# Mutations in a minibinder against a DUF4375 protein

The target was a DUF4375 domain-containing protein from Ruminococcus.

Target sequence: MNSIWNDYKEDLLEKEYLDAEEIFIAVFSETYRHTSPNAKLFTDLYNWYTCGIEDGMYQFFEFEYRTIDSLSDLGRVVKTYLGDSAYDCFQKCITTLMPLVYSDSPDSAAIDEISESMDAFFTKNEKALLHGIKIYLLEEGDKIAAEIGW

Starting binder: PTDEEIEEFVERIAERVEAVIEEEEGVPEEQAEKLEAIYDAFQAAGPSDPFALGKFAFSTIQLMRHIFKDVTEEGKDRLLDIKDRIEDFLE

The predicted pose of the binder on its target:
Amino acid sequence: MNSIWNDYKEDLLEKEYLDAEEIFIAVFSETYRHTSPNAKLFTDLYNWYTCGIEDGMYQFFEFEYRTIDSLSDLGRVVKTYLGDSAYDCFQKCITTLMPLVYSDSPDSAAIDEISESMDAFFTKNEKALLHGIKIYLLEEGDKIAAEIGW
Amino acid sequence: PTDEEIEEFVERIAERVEAVIEEEEGVPEEQAEKLEAIYDAFQAAGPSDPFALGKFAFSTIQLMRHIFKDVTEEGKDRLLDIKDRIEDFLE
Repeated sequence: MNSIWNDYKEDLLEKEYLDAEEIFIAVFSETYRHTSPNAKLFTDLYNWYTCGIEDGMYQFFEFEYRTIDSLSDLGRVVKTYLGDSAYDCFQKCITTLMPLVYSDSPDSAAIDEISESMDAFFTKNEKALLHGIKIYLLEEGDKIAAEIGW
Repeated sequence: PTDEEIEEFVERIAERVEAVIEEEEGVPEEQAEKLEAIYDAFQAAGPSDPFALGKFAFSTIQLMRHIFKDVTEEGKDRLLDIKDRIEDFLE
């Protein structure tokens, strides 16, 4: 009777800090078995976050972007669950960084400057962003679980 | 896919990523150690573990993303090709 999701939900409710990576890996591990729009949206959200915190936001466009189903839906969940400041950062990715990365003549200095300011945002706000991801999972996780058979 | 197909796939992906790491002078030596750890974790879990393939795929994609800035333009093309192969296999 216990589902994998019920165990993760108990952890989300009890812990002050979310280990979102473990939940993300578990969700990602199931995506190859099922078509699941909400699992994919969670995957896209967490990949955006990890690009910002670890690898540099320009990597999101060079490495991850081609598999993003909906920038509109991703932007919506960023605004709703990660907040207005995160949404402003996301919009800057789309309106400013993306055109520079995909330019025929990329301005590497401009790309580096913008990416570094975004890195600072993620580093400064790491706990708040992880808290927002926790809230997203608490509110949307039942849809994800239903789609992947948890 | 069968357990044998999963094991062969994982081995081939690990070999391809290792080749990029070794051939690209800009990639720090420690990244090869991380790849080895990812591969060893898969081997310990085994192909019949329902999460083993996904964990390998995720960790390997994250490693490739992390080193993407350190490789030549040819290296970037190779990493993107490897990512495509992982995603196709997971399809």

All structures and binding effects described here came from prediction rather than measurement.

## Tryptophan in place of Phe58, glutamine in place of Glu91

The binder with these two mutations was predicted to bind more avidly than the starting design, and became the incumbent, the base for further variants. On binder helix 3, Trp58 kept phenylalanine's contacts with target Phe24 and Ile25 but traded Glu21 for Tyr46 and Asn47, a reach consistent with its larger ring. At the binder's C-terminus, Gln91 settled against target Tyr32, which glutamate had only grazed. Either mutation could have supplied the gain.

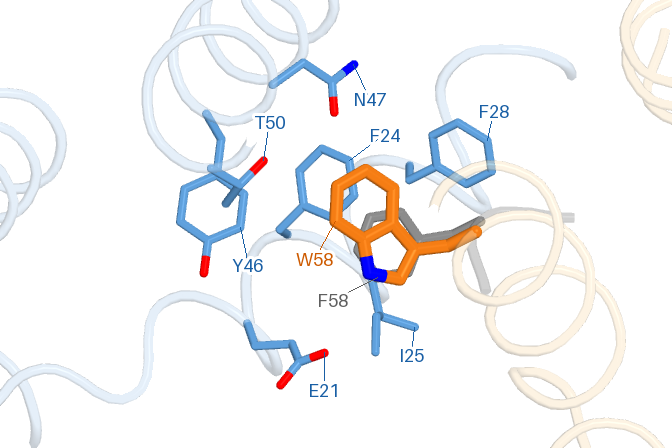
Tryptophan (orange) in place of Phe58 (gray), with target residues in blue, including Phe24, Ile25, Tyr46 and Asn47. Dashes in these pictures mark polar contacts in a single prediction; the text goes by what most predictions agree on, which may be fewer bonds.

## Methionine in place of Phe68

With methionine at this helix 3 position, the modelled binder held the target more tightly, and the mutation was carried forward. Both side chains lay against target Glu62 and Phe63. Binder Lys76 gained packing on Glu62, while binder Arg65 and Lys69 lost contacts with target Gln59. The flexible methionine may have fitted better than a rigid ring.

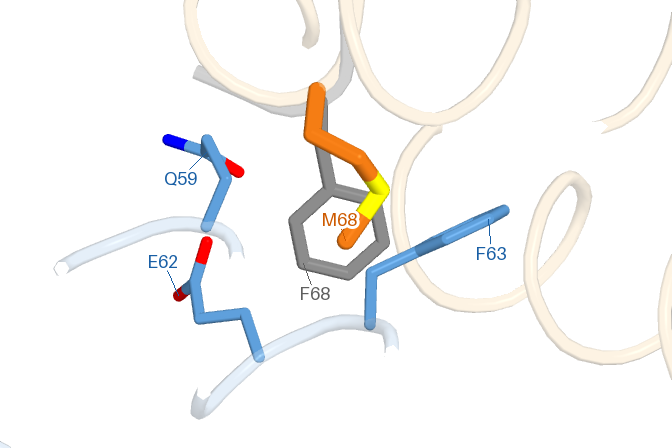
Methionine in place of Phe68, with target Gln59, Glu62 and Phe63.

## Isoleucine in place of Leu79, asparagine in place of Leu80, serine in place of Leu90

Introducing these three helix 4 mutations lowered predicted binding, so the incumbent stayed. Ile79 made firmer contact with target Phe63, but Asn80 gave up leucine's packing on that ring, although it still hydrogen-bonded to target Arg66. Ser90 lost target Phe28 and Tyr32 and merely brushed His34. Removing hydrophobic cover from these aromatic residues plausibly cost binding, though no mutation was tested alone.

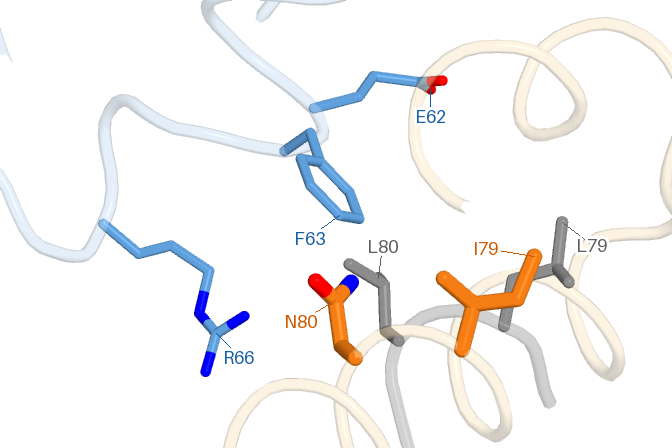
Asparagine in place of Leu80 and isoleucine in place of Leu79, with target Glu62, Phe63 and Arg66.

## Leucine in place of Trp58

Benchmarked against the incumbent, the leucine variant ranked about equally for predicted binding and was not adopted. Leu58 retained target Phe24 and Ile25 and picked up Phe28, while losing Tyr46 and Asn47. An aliphatic side chain could apparently cover this hydrophobic patch about as well as tryptophan.

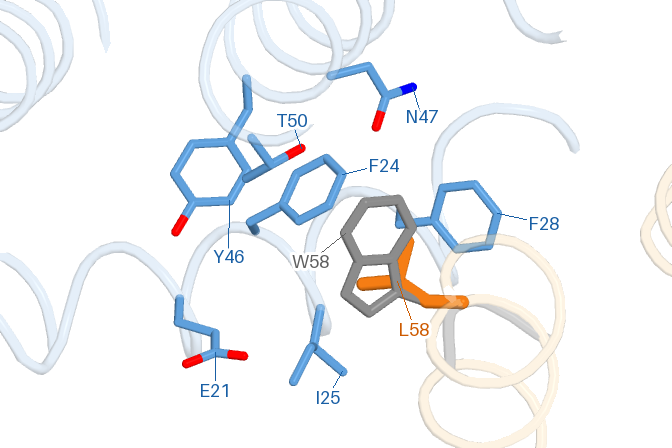
Leucine in place of Trp58, with target Phe24, Ile25, Phe28, Tyr46 and Asn47.

## Histidine in place of Glu87, asparagine in place of Leu90

In the model, this helix 4 pair appeared to leave the binder no better or worse at binding, and the incumbent stood. Position 87 shifted from target Tyr32 to Thr67. Asn90 lost target Phe28 but stayed against Tyr32 and hydrogen-bonded to the backbone of Thr31 and Arg33. Those bonds may have offset the lost packing, a compensation serine had not offered.

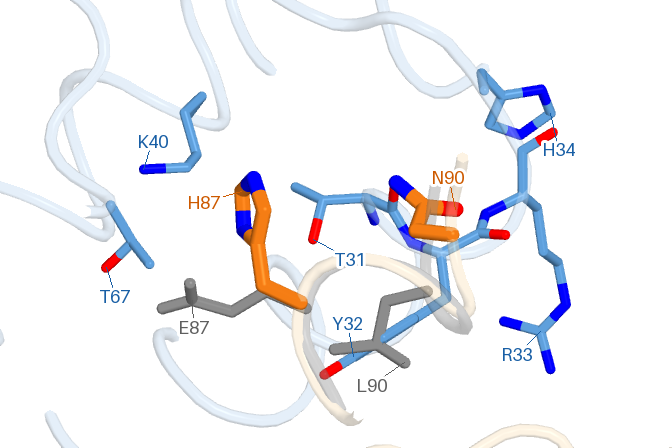
Asparagine in place of Leu90 and histidine in place of Glu87, with target Thr31, Tyr32, Arg33 and Thr67, and the old binder overlaid on the new pose.

## Glutamate in place of His66, arginine in place of Lys76

Together these mutations were a large loss for predicted binding and were discarded. His66, on binder helix 3, had hydrogen-bonded to target Asp55, whereas glutamate scarcely reached it. On helix 4, Arg76 preserved the salt bridge to target Glu62 but not lysine's packing. Exchanging a hydrogen-bond partner for a like charge near Asp55 seemed the likelier cause, though it was not isolated.

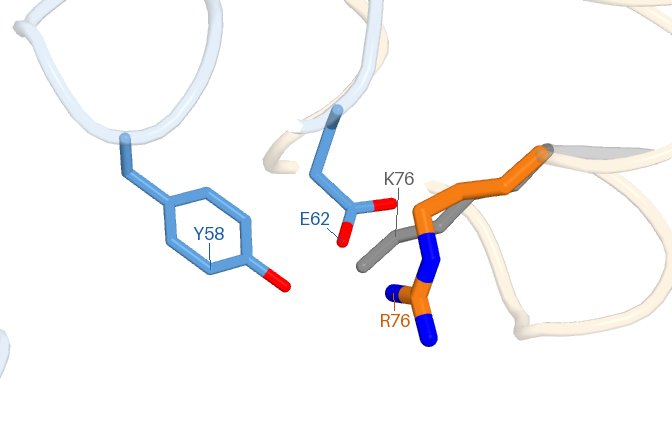
Arginine in place of Lys76, with target Tyr58 and Glu62.

## Lysine in place of Met64, methionine in place of Arg65, glutamate in place of Asp84

This triple variant was expected to bind far less avidly than the incumbent and was dropped. It had no reliable docked arrangement, so only the old contacts offered clues. Binder Met64 had rested on target Phe63, and binder Asp84 had paired with target Arg66. Binder Arg65 had formed salt bridges to target Asp55 and Glu64, hydrogen-bonded to Thr50, and lain against Cys51 and Phe63. Methionine could not reproduce that polar network, and lysine brought charge to a hydrophobic contact, so either might have hurt.

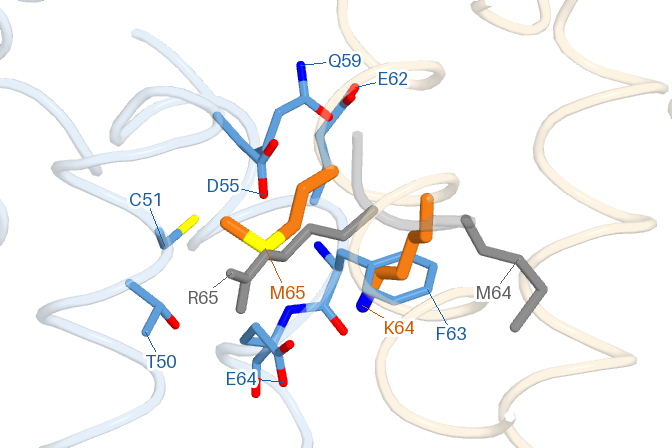
Methionine in place of Arg65 and lysine in place of Met64, overlaid on the earlier design's pose, with target Thr50, Asp55, Phe63 and Glu64.

## Arginine in place of Ile61

Once arginine occupied this helix 3 position, the binder was predicted to bind more tightly, and the variant became the incumbent. Isoleucine had only skimmed target Phe28, Phe63 and Glu64. Arg61 packed against target Tyr32 and Phe63 and formed a salt bridge with Glu64, while binder Lys83 lost its own bridge to that glutamate. Arginine probably suited the site because its long chain could lie along aromatic rings while delivering charge to the acid.

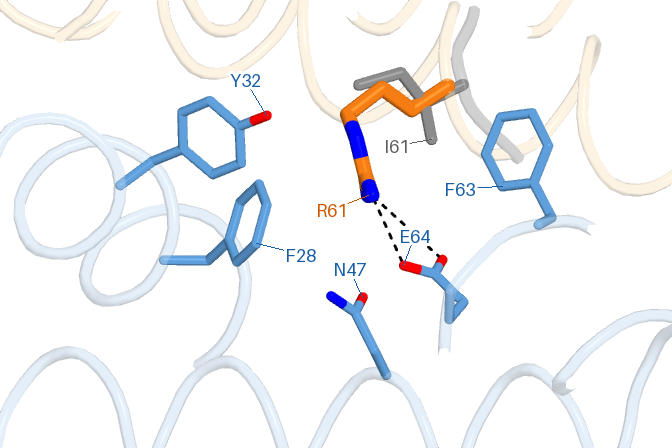
Arginine in place of Ile61, with target Phe28, Tyr32, Phe63 and Glu64.

## Proline in place of Phe51, phenylalanine in place of Met68

Introducing this pair reduced computed binding, and neither mutation was kept. Phe51, in a binder loop, had touched target Ala26, Glu30 and Trp150, but proline made no lasting contact. Phe68 met target Glu62 and Phe63 just as methionine had. The lost loop packing may have contributed, but restoring Phe68 also undid an earlier gain.

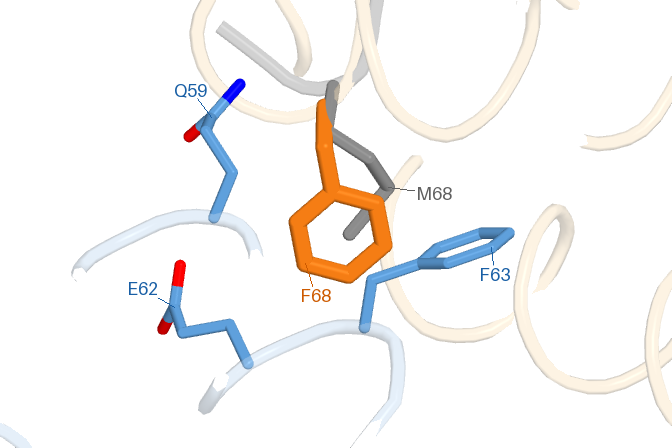
Phenylalanine in place of Met68, with target Gln59, Glu62 and Phe63.

## Alanine in place of Asp77, serine in place of Lys83, leucine in place of Glu87

Against the incumbent, this helix 4 variant ranked higher for predicted binding, and all three mutations were carried forward. Position 77 had no stable target contact either way. Ser83 stayed against target Phe63, giving up lysine's hydrogen bond to its backbone but removing a positive charge near target Arg66. Leu87 packed on target Tyr32, which glutamate had hardly touched, and binder Leu90 and Gln91 regained target Phe28 and Tyr32, respectively. Reduced repulsion and better hydrophobic cover were both plausible, inseparable explanations.

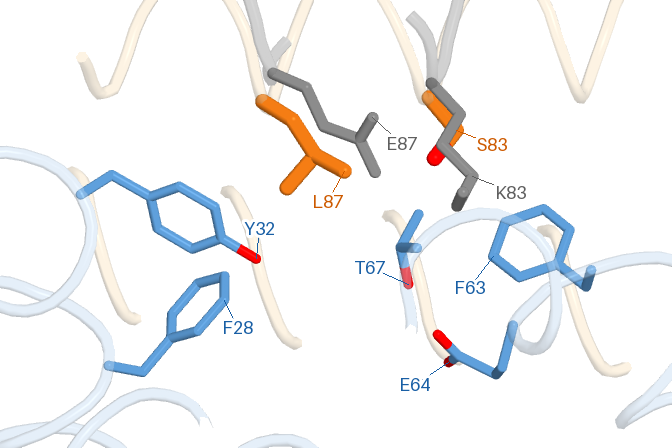
Serine in place of Lys83 and leucine in place of Glu87, with target Phe28, Tyr32, Phe63 and Glu64.

## Proline in place of Arg61

In the model, proline appeared to leave the binder far worse at binding, so arginine stayed. Pro61 still touched target Phe63, but the salt bridge to target Glu64 vanished, and binder Leu87 and Gln91 came away from target Tyr32. Lacking a backbone amide hydrogen, proline may also have distorted helix 3.

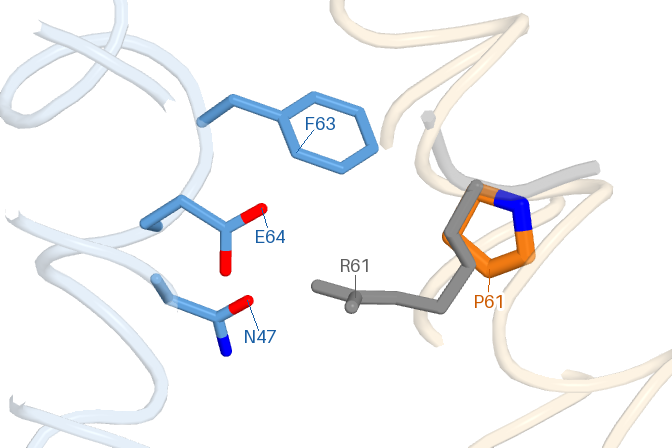
Proline in place of Arg61, with target Asn47, Phe63 and Glu64.

## Phenylalanine in place of Met68

On its own, this reversion was a predicted loss for binding and was set aside. Position 68 again kept target Glu62 and Phe63, but binder Lys76 lost its packing on Glu62. That mirrored the original swap and suggested that methionine helped partly by accommodating the lysine.

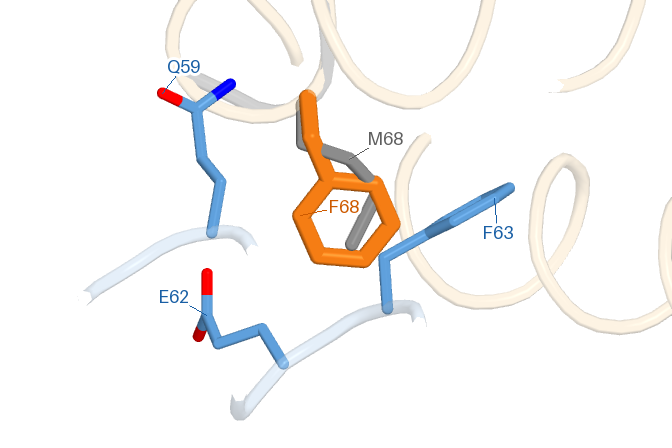
Phenylalanine in place of Met68, beside target Gln59, Glu62 and Phe63.

## Phenylalanine in place of Trp58, alanine in place of Met64

The binder with both mutations was expected to bind much less avidly than the incumbent, which was retained. No dependable pose emerged. Trp58 had by then spanned target Glu21, Phe24, Ile25, Phe28 and Tyr46, and Met64 had covered target Phe63. Shrinking both may have weakened two hydrophobic contacts at once. Since phenylalanine had docked in the starting design, suspicion fell more on alanine.

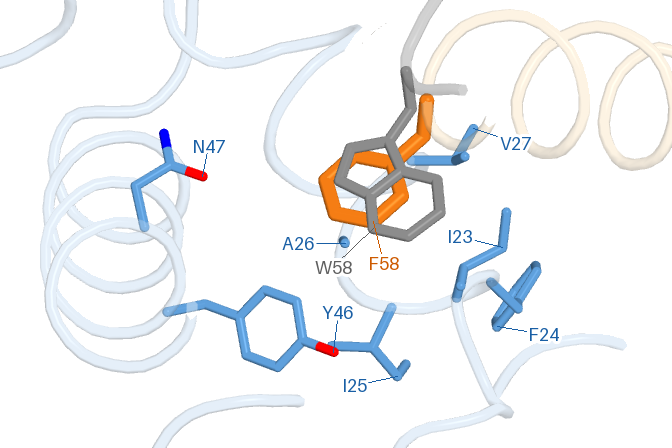
Phenylalanine in place of Trp58, with target Phe24, Ile25, Tyr46 and Asn47.

## Leucine in place of Phe51, phenylalanine in place of Trp58 and of Leu80

With these mutations, the modelled binder held the target far more loosely, and the incumbent remained. Leu51 kept target Ala26 but lost Ile4, and Phe58 kept tryptophan's partners except target Phe28. Phe80 added target Glu62 to its contact with Phe63. These modest changes did not explain so large a drop.

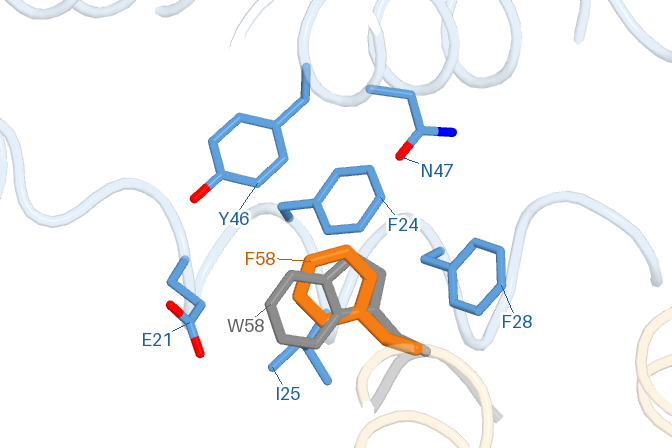
Phenylalanine in place of Trp58, beside target Glu21, Phe24, Ile25, Phe28 and Tyr46.

## Aspartate in place of Arg65

Introducing aspartate sharply lowered predicted binding, and the variant was rejected. No trustworthy pose remained. The mutation removed arginine's salt bridges to target Asp55 and Glu64 and its hydrogen bond to Thr50, and would have set a short acid between those acids. This single change supported reading Arg65 as an anchor.

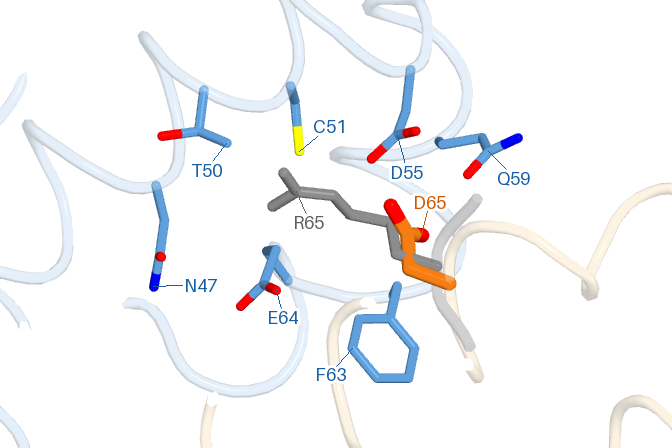
Aspartate in place of Arg65, with target Thr50, Asp55, Phe63 and Glu64.

## The final design

The best design carried Trp58, Arg61, Met68, Ala77, Ser83, Leu87 and Gln91. It ranked far above the start for predicted binding, with a confidently modelled interface.

Final binder: PTDEEIEEFVERIAERVEAVIEEEEGVPEEQAEKLEAIYDAFQAAGPSDPFALGKFAWSTRQLMRHIMKDVTEEGKARLLDISDRILDFLQ

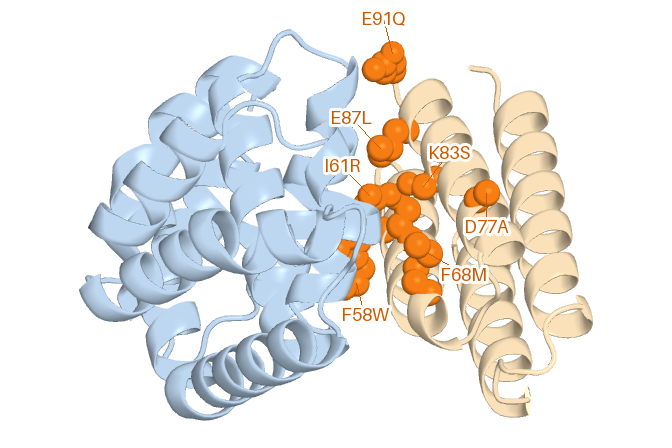
The final complex, with the target pale blue, the binder pale orange and side chains differing from the start as orange spheres.

## What this target wanted

The predictions favored positive charge facing the target's acids: binder Arg65 at Asp55 and Glu64, Arg61 at Glu64, and Lys76 at Glu62. Binder His66 offered target Asp55 a hydrogen bond, while binder Asp84 paired with target Arg66.

They also favored hydrophobic cover. Binder Met64, Met68 and Leu80 surrounded target Phe63, with methionine preferred to phenylalanine at 68. Tryptophan or leucine served at binder position 58 over target Phe24 and Ile25. Binder Leu87, Leu90 and Gln91 covered target Tyr32, and loop residue Phe51 reached target Ile4 and Ala26.

The clearest mutations to avoid were aspartate at binder position 65 and proline at 61. Evidence from combined mutations alone also argued against an acid at 66, a small or charged residue at 64, replacing Phe51, and positive charge at 83 beside target Arg66.